# Fitting a minibinder to an Acinetobacter fimbrial protein

A tryptophan on a loop offers the largest ring surface in this site on the target, a type 1 fimbrial protein from Acinetobacter. The binder is a 63-residue miniprotein.

Target sequence: MNKLTLPTFSTLLLTLVCTNVFAVDGTITVNGVITDQTCTLQGLEGTVGMKDITVTLPTVSKSKFNTVGVNLVMELRNADGIGFCDAATSYAFRGIHLSAVSPTDLDADDKTLLVNKSADVSIKNPIFIRMYTRFNKRVDFSAPWETQEKTTIFRDGVRTIFAYGVGYVAKNWIVDAQNVQAVVNYTMHYN

Starting binder: MTVDEYLKALRPMRVTVRLYDEDGELLGEQTVNVYPKLDTPGQIAETIRQAADDLVEMARNSQ

Modelled complex:
Amino acid sequence: MNKLTLPTFSTLLLTLVCTNVFAVDGTITVNGVITDQTCTLQGLEGTVGMKDITVTLPTVSKSKFNTVGVNLVMELRNADGIGFCDAATSYAFRGIHLSAVSPTDLDADDKTLLVNKSADVSIKNPIFIRMYTRFNKRVDFSAPWETQEKTTIFRDGVRTIFAYGVGYVAKNWIVDAQNVQAVVNYTMHYN
Amino acid sequence: MTVDEYLKALRPMRVTVRLYDEDGELLGEQTVNVYPKLDTPGQIAETIRQAADDLVEMARNSQ
């Protein structure tokens, strides 16, 4: 009888469907990132400027001197500053390396102290400037990127923001009237 | 957390540590910023400890 023809025909059709599928042993996934290394910094919340950023500390009287600083708040922007830094570059961003403009811009004994370069600095009782991470760790401006204290980076959607504290420092109990100015270089670091 | 919430959280509370001599004269003070909405109690404690260390160093340099 023809029992062989119906099962054989159905089995052959199933076999033909199976032979149209190519098996693989696995996959290799390649991932990468193309970054726009022309993202820039923009000051926020009283911090002024793009690329060249300025923060102004409060004016204090010498009789009411205090070391209370302000936040230097910065955001990643695109090259022209109008839009935000692109997502790939923002996610690669790890912070800024802060360095002295010259060796004489750092105190000889304490490399966390920026020398006051104002024309009327007190020679006897100079005021210094420090920068601090979000956890109040002092920035050593002589440290390389790898060991320099790093502040946290906050990300929300397309925005990437970070802050340093900036404040006055007096080495002794006597404070003289003086203008205060210091400048630091920064370099942006990515993975 | 949003950027606006983060910027508000960056508004600090301030802690002042003062050192007096035995005659009650102020030798020095240090004020530091703490961020209770962002920092753990341990992080705040370490910030205050560093302020005290700085204050002791200042007292040594003045003698």
């Amino acid at each position: 009888m023809n029992k062989l023809t119906l099962p054989t025909f159905s089995t052959l059709l199933l076999t033909l469907v199976c032979t149209n599928v190519f098996a693989v042993d696995g996959t290799i996934t390649v991932n990468g990132v193309i970054t726009d290394q022309t993202c820039t910094l923009q000051g926020l919340e009283g911090t002024v400027g793009m690329k060249d950023i300025t923060v102004t500390l409060p004016t204090v009287s010498k009789s009411k001197f205090n070391t209370v600083g302000v936040n230097l708040v910065m955001e990643l922007r695109n090259a022209d500053g109008i839009g935000f830094c692109d997502a790939a570059t923002s996610y690669a961003f790890r912070g800024i390396h802060l360095s002295a403009v010259s060796p004489t811009d750092l105190d000889a004994d304490d490399k966390t102290l920026l020398v006051n370069k104002s024309a009327d600095v007190s020679i006897k009782n100079p005021i210094f400037i420090r920068m601090y991470t979000r956890f109040n760790k002092r920035v050593d401006f002589s440290a390389p990127w790898e060991t320099q204290e790093k502040t946290t980076i906050f990300r929300d959607g397309v925005r990437t923001i970070f802050a340093y504290g900036v404040g006055y420092v007096a080495k002794n109990w006597i404070v003289d009237a003086q203008n205060v100015q210091a400048v630091v270089n920064y370099t942006m670091h990515y993975n | 957390m949003t950027v606006d919430e983060y910027l508000k959280a960056l508004r600090p509370m301030r802690v002042t540590v003062r050192l007096y001599d035995e005659d009650g004269e102020l030798l020095g003070e240090q004020t530091v910023n703490v961020y209770p909405k962002l920092d753990t109690p341990g992080q705040i404690a370490e910030t205050i400890r560093q302020a005290a260390d700085d204050l002791v160093e200042m007292a040594r340099n003045s003698q």

All structures and changes in binding here are computed, not measured. Each mutant is built on and compared with the reference, the best design so far. Mutations are always in the binder, and target residues are marked as such.

## Strand 2, the loop and the helices

Q: T31 hydrogen-bonds through its backbone to target T67 and touches target V68, while L38 rests on target R134. What is the net effect of T31S with L38E?

A: A predicted net loss in binding. S31 keeps both contacts, and E38 adds a salt bridge to target R134. The contacts do not explain the loss, though serine generally favors strands less than threonine.

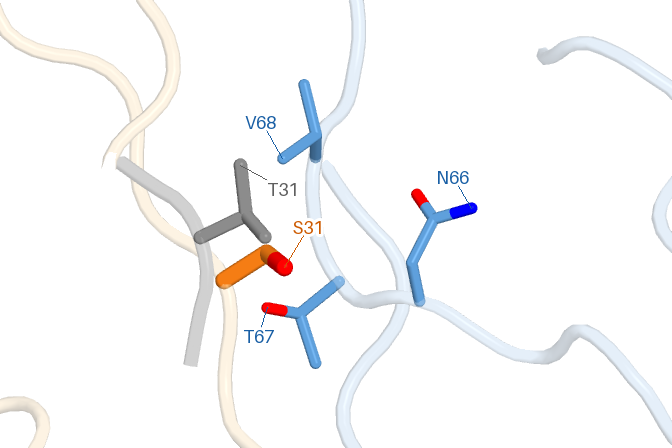
T31S is shown with the old side chain gray, the new one orange, and target N66, T67 and V68 blue. Dashes in these pictures mark polar contacts in a single prediction; the text goes by what most predictions agree on, which may be fewer bonds.

Q: In helix 1, V3 lies against target D156, R159 and I161, and Y6 against target F154. In helix 2, E46 and Q50 graze target K137 and R138, respectively. How does V3I/Y6R/E46R/Q50K compare with the reference?

A: It probably underperforms by far, and no reliable bound structure emerges. Losing an aromatic contact and adding positive charge near basic target residues may both contribute.

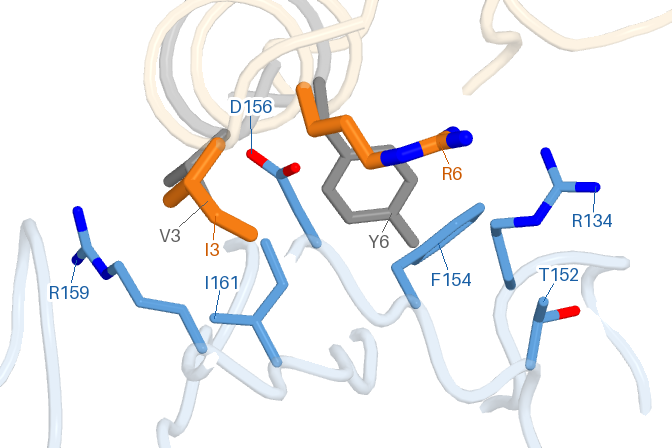
V3I and Y6R appear with target F154, D156, R159 and I161.

Q: E29 in strand 2 brushes target W173, and loop residue D39 forms a salt bridge with target R134. Is E29Q/D39L deleterious to binding?

A: No, it is predicted to be advantageous and becomes the reference. Q29 grazes target N66, L39 trades the salt bridge for nonpolar contact with target F135, and helix 1 gains packing. Either better hydrophobic contact or removal of negative charge could be responsible.

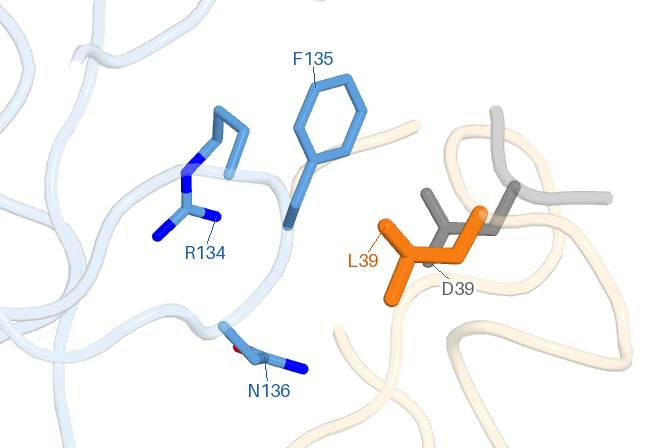
D39L appears beside target R134, F135 and N136.

## Helix 2 and strand 2

Q: Q30 in strand 2 leans on target T67, and T47 in helix 2 hydrogen-bonds to target N136. Does Q30E/T47V give tighter, looser or the same binding?

A: About the same, as modelled, so the reference stands. E30 pairs with target R138, and V47 contacts target F135 and N136. Hydrogen bonds lost at binder positions 33 and 47 may offset these gains.

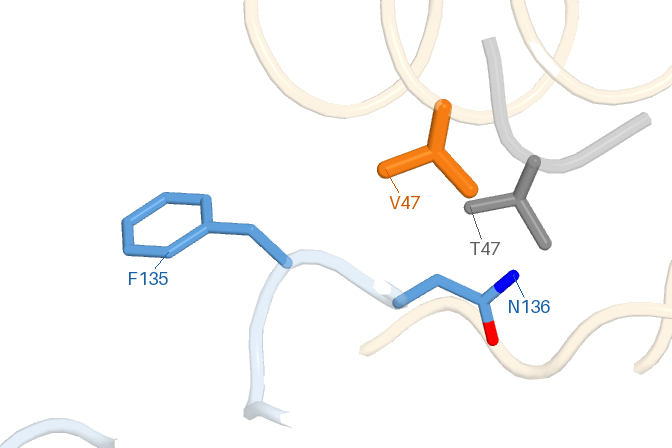
T47V is shown with target F135 and N136.

Q: T47 bonds to target N136, and D54, further along helix 2, forms a salt bridge with target R138. Would T47V/D54E bind less well than the reference?

A: Yes, it is predicted to bind less well. E54 keeps the salt bridge, while V47 touches target N136 without a hydrogen bond, and N33 and S62 also lose bonds. The longer acid may fit poorly, or T47V may carry a cost that Q30E previously balanced.

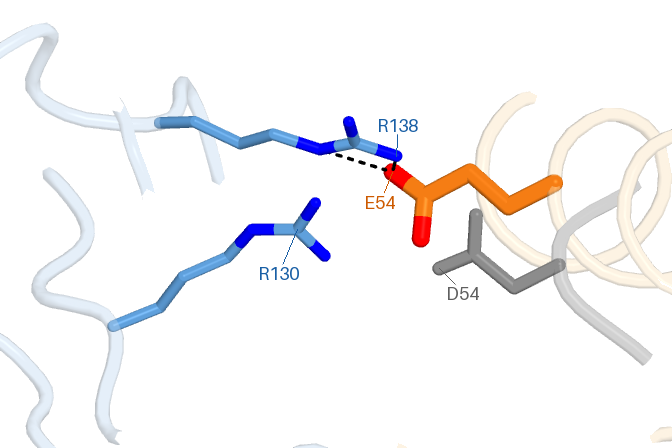
D54E appears with target R130 and R138.

Q: Q30 touches target T67, while E46 has no lasting contact. What would you expect Q30N/E46Q to do to binding strength?

A: Probably nothing, and neither mutation is kept. N30 adds a hydrogen bond to target T67, and Q46 skims target K137. The new bond may simply replace one with water.

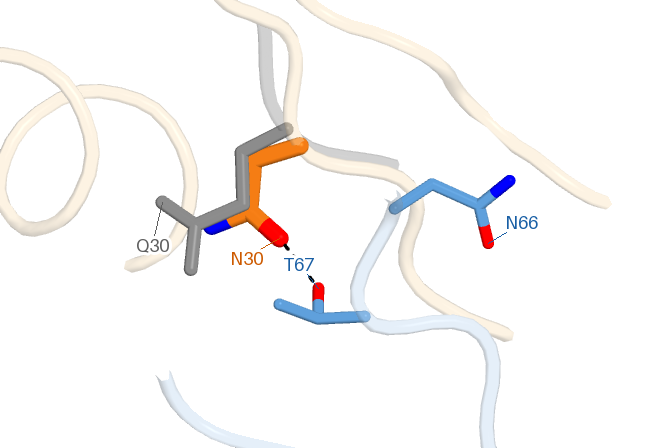
Q30N is drawn beside target N66 and T67.

## Helix 1 and positions across the binding face

Q: V3 nestles among target F154, D156, R159 and I161, and Y6 meets target F154 and I161. What is the net effect of V3L/Y6F?

A: A computed net loss in binding. L3 retains its partners, but F6 loses target I161, and L10 and Q43 also shed contacts. Removing the hydroxyl or enlarging position 3 may shift the helix.

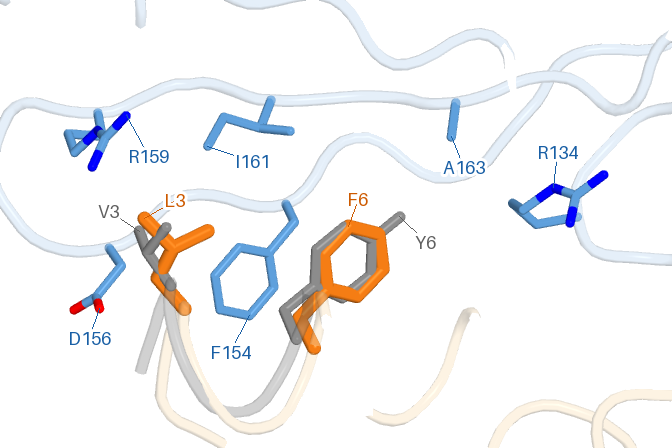
V3L and Y6F are shown among target F154, D156, R159 and I161.

Q: Y6 rests on target F154 and I161, and D54 pairs with target R138. R14 in strand 1 and L38 only graze target V68 and F135, respectively. How does Y6N/R14L/L38M/D54N compare with the reference?

A: It probably underperforms by a wide margin, and the binder cannot be placed with confidence. Removing both an aromatic ring and a salt bridge is a plausible cause.

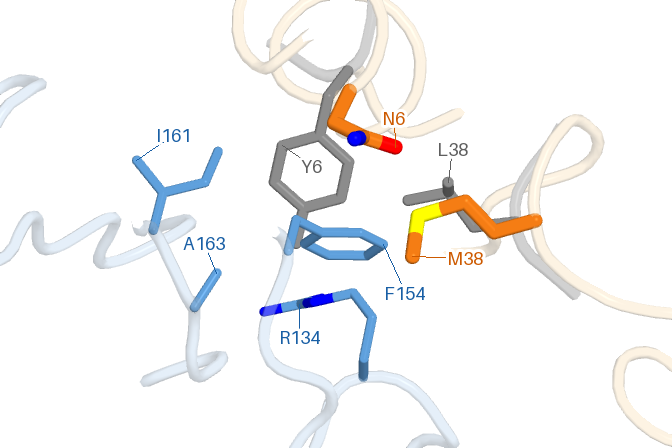
Y6N and L38M appear with target R134, F154, I161 and A163.

Q: V3 sits among target F154, D156, R159 and I161, while L39 touches target F135. Is V3L/L39D deleterious?

A: No, it is predicted to be about neutral, and the reference stays. L3 keeps its partners, and D39 restores the salt bridge to target R134. Unless the two effects cancel, this hints that Y6F drove the loss in V3L/Y6F, and that E29Q mattered in E29Q/D39L.

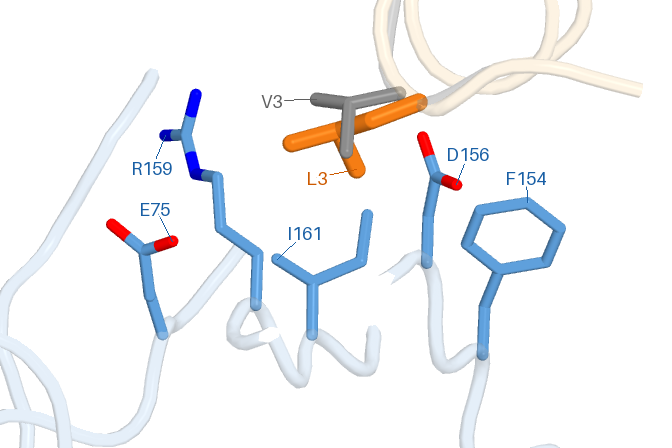
V3L is drawn with target F154, D156, R159 and I161.

## The strands and their surroundings

Q: D4 in helix 1 has no stable partner, R14 brushes target V68, Q30 touches target T67, and T47 bonds to target N136. What is the verdict on D4K/R14V/Q30E/T47V: tighter, looser or the same?

A: Tighter, by prediction, and all four mutations enter the reference. V14 settles against target V68, E30 pairs with target R138, and V47 meets target F135 and N136, while K4 stays free. Since Q30E/T47V alone is neutral, the gain likely needs D4K, R14V or both. Valine suits both a strand and a nonpolar neighbor.

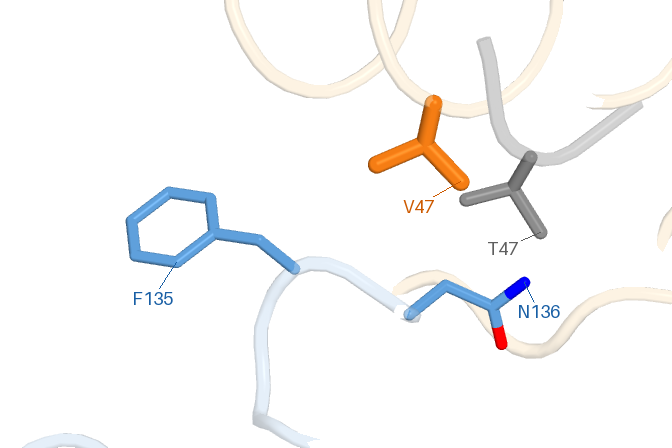
T47V appears next to target F135 and N136.

Q: T2 grazes target F154 and D156, and Q29 grazes target W173. Loop residue Y35 hydrogen-bonds to target N71 and R134 and lies against the latter. Would T2H/Q29R/Y35R bind less well than the reference?

A: Yes, far less well in the model. H2 and R29 remain marginal contacts, and R35 keeps target N71 but loses target R134. Replacing a ring beside that arginine with another positive charge is probably costly.

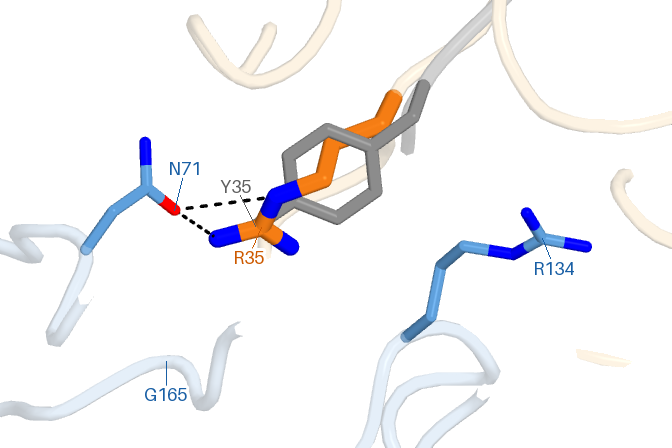
Y35R is shown with target N71, R134 and G165.

Q: L10 in helix 1 fits against target V73, R134 and A163, and E30 pairs with target R138. T2 skims target F154 and D156, and L27 in strand 2 has no regular partner. What should T2S/L10A/L27E/E30K do to binding strength?

A: Probably weaken it greatly, and no dependable complex is predicted. A10 may leave a hydrophobic gap, and K30 may repel target R138.

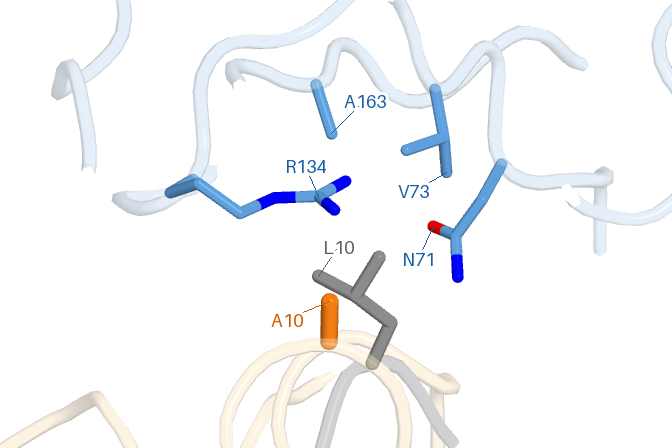
L10A appears among target N71, V73, R134 and A163.

## The helices and adjoining contacts

Q: K8 in helix 1, and L55 and R60 in helix 2, have no persistent target contact in the reference. What is the net effect of K8E/L55A/R60E?

A: A predicted net gain in binding, making this the reference. The new side chains also lack steady contacts, though Q29 now rests on target W173. The cause is unclear and may be indirect, through overall charge or helix positioning.

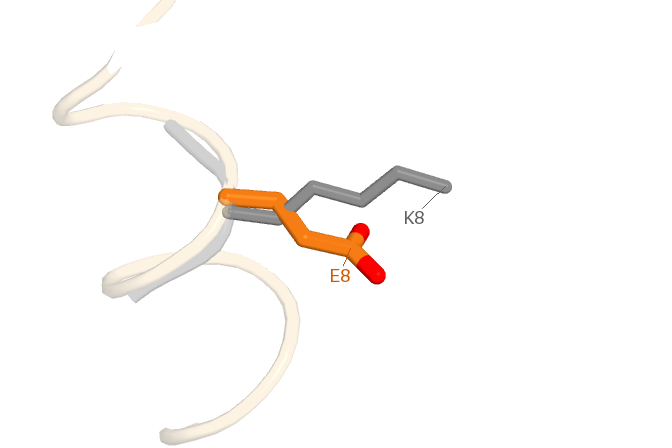
K8E is shown with no target residue near enough to draw.

Q: L10 contacts target V73, R134 and A163. V14 touches target V68, N33 bonds to that residue's backbone, and V47 meets target F135. How does L10Q/V14L/N33A/V47M compare with the reference?

A: It probably falls far short. Q10 hydrogen-bonds to target R134 but gives up the nonpolar packing, L14 and A33 let go of target V68, and M47 touches target F135 and N136. Losing contact at two separate patches likely outweighs the additions.

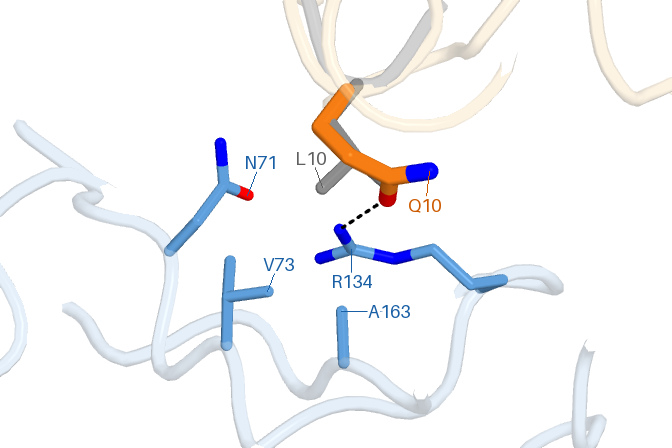
L10Q is drawn with target N71, V73, R134 and A163.

Q: Y6 lies on target F154 and I161, Q29 rests on target W173, and L38 brushes target R134. Is Y6F/Q29E/L38I deleterious?

A: Yes, it is predicted to be strongly so. F6 keeps both partners, but E29 scarcely reaches target W173, and I38 and L10 lose target R134. Charge beside the tryptophan and the missing hydroxyl are both plausible causes, though neither is isolated.

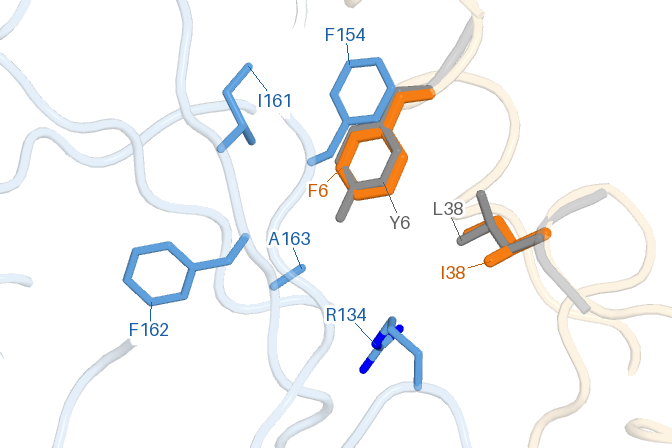
Y6F and L38I appear with target R134, F154, I161 and A163.

## The whole interface

The best design carries D4K, K8E, R14V, E29Q, Q30E, D39L, T47V, L55A and R60E, and is predicted to bind far better than the start, with a confidently modelled interface.

Final binder: MTVKEYLEALRPMVVTVRLYDEDGELLGQETVNVYPKLLTPGQIAEVIRQAADDAVEMAENSQ

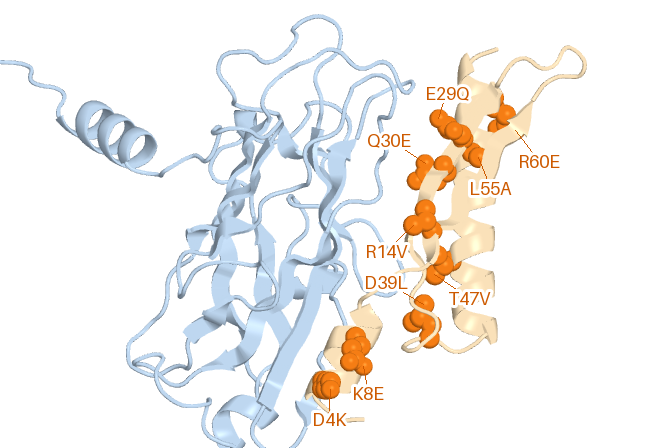
The final complex shows the target pale blue, the binder pale orange, and side chains that differ from the start as orange spheres.

The predictions favor a hydrophobic face on helix 1: valine or perhaps leucine at 3 and tyrosine at 6 against target F154 and I161, with leucine at 10 against target V73 and A163. Compact valines at 14 and 47 suit target V68 and F135, while position 39 appears to accept leucine or aspartate. Around these, the favored design offers Y35 to target N71 and R134, the acids E30 and D54 to target R138, and uncharged Q29 and M58 to target W173.

Because mutations come in groups, advice on single positions remains inference. The predictions argue against replacing either interface tyrosine, making position 10 small or polar, charging position 29, or bringing positive side chains toward target R134 and R138.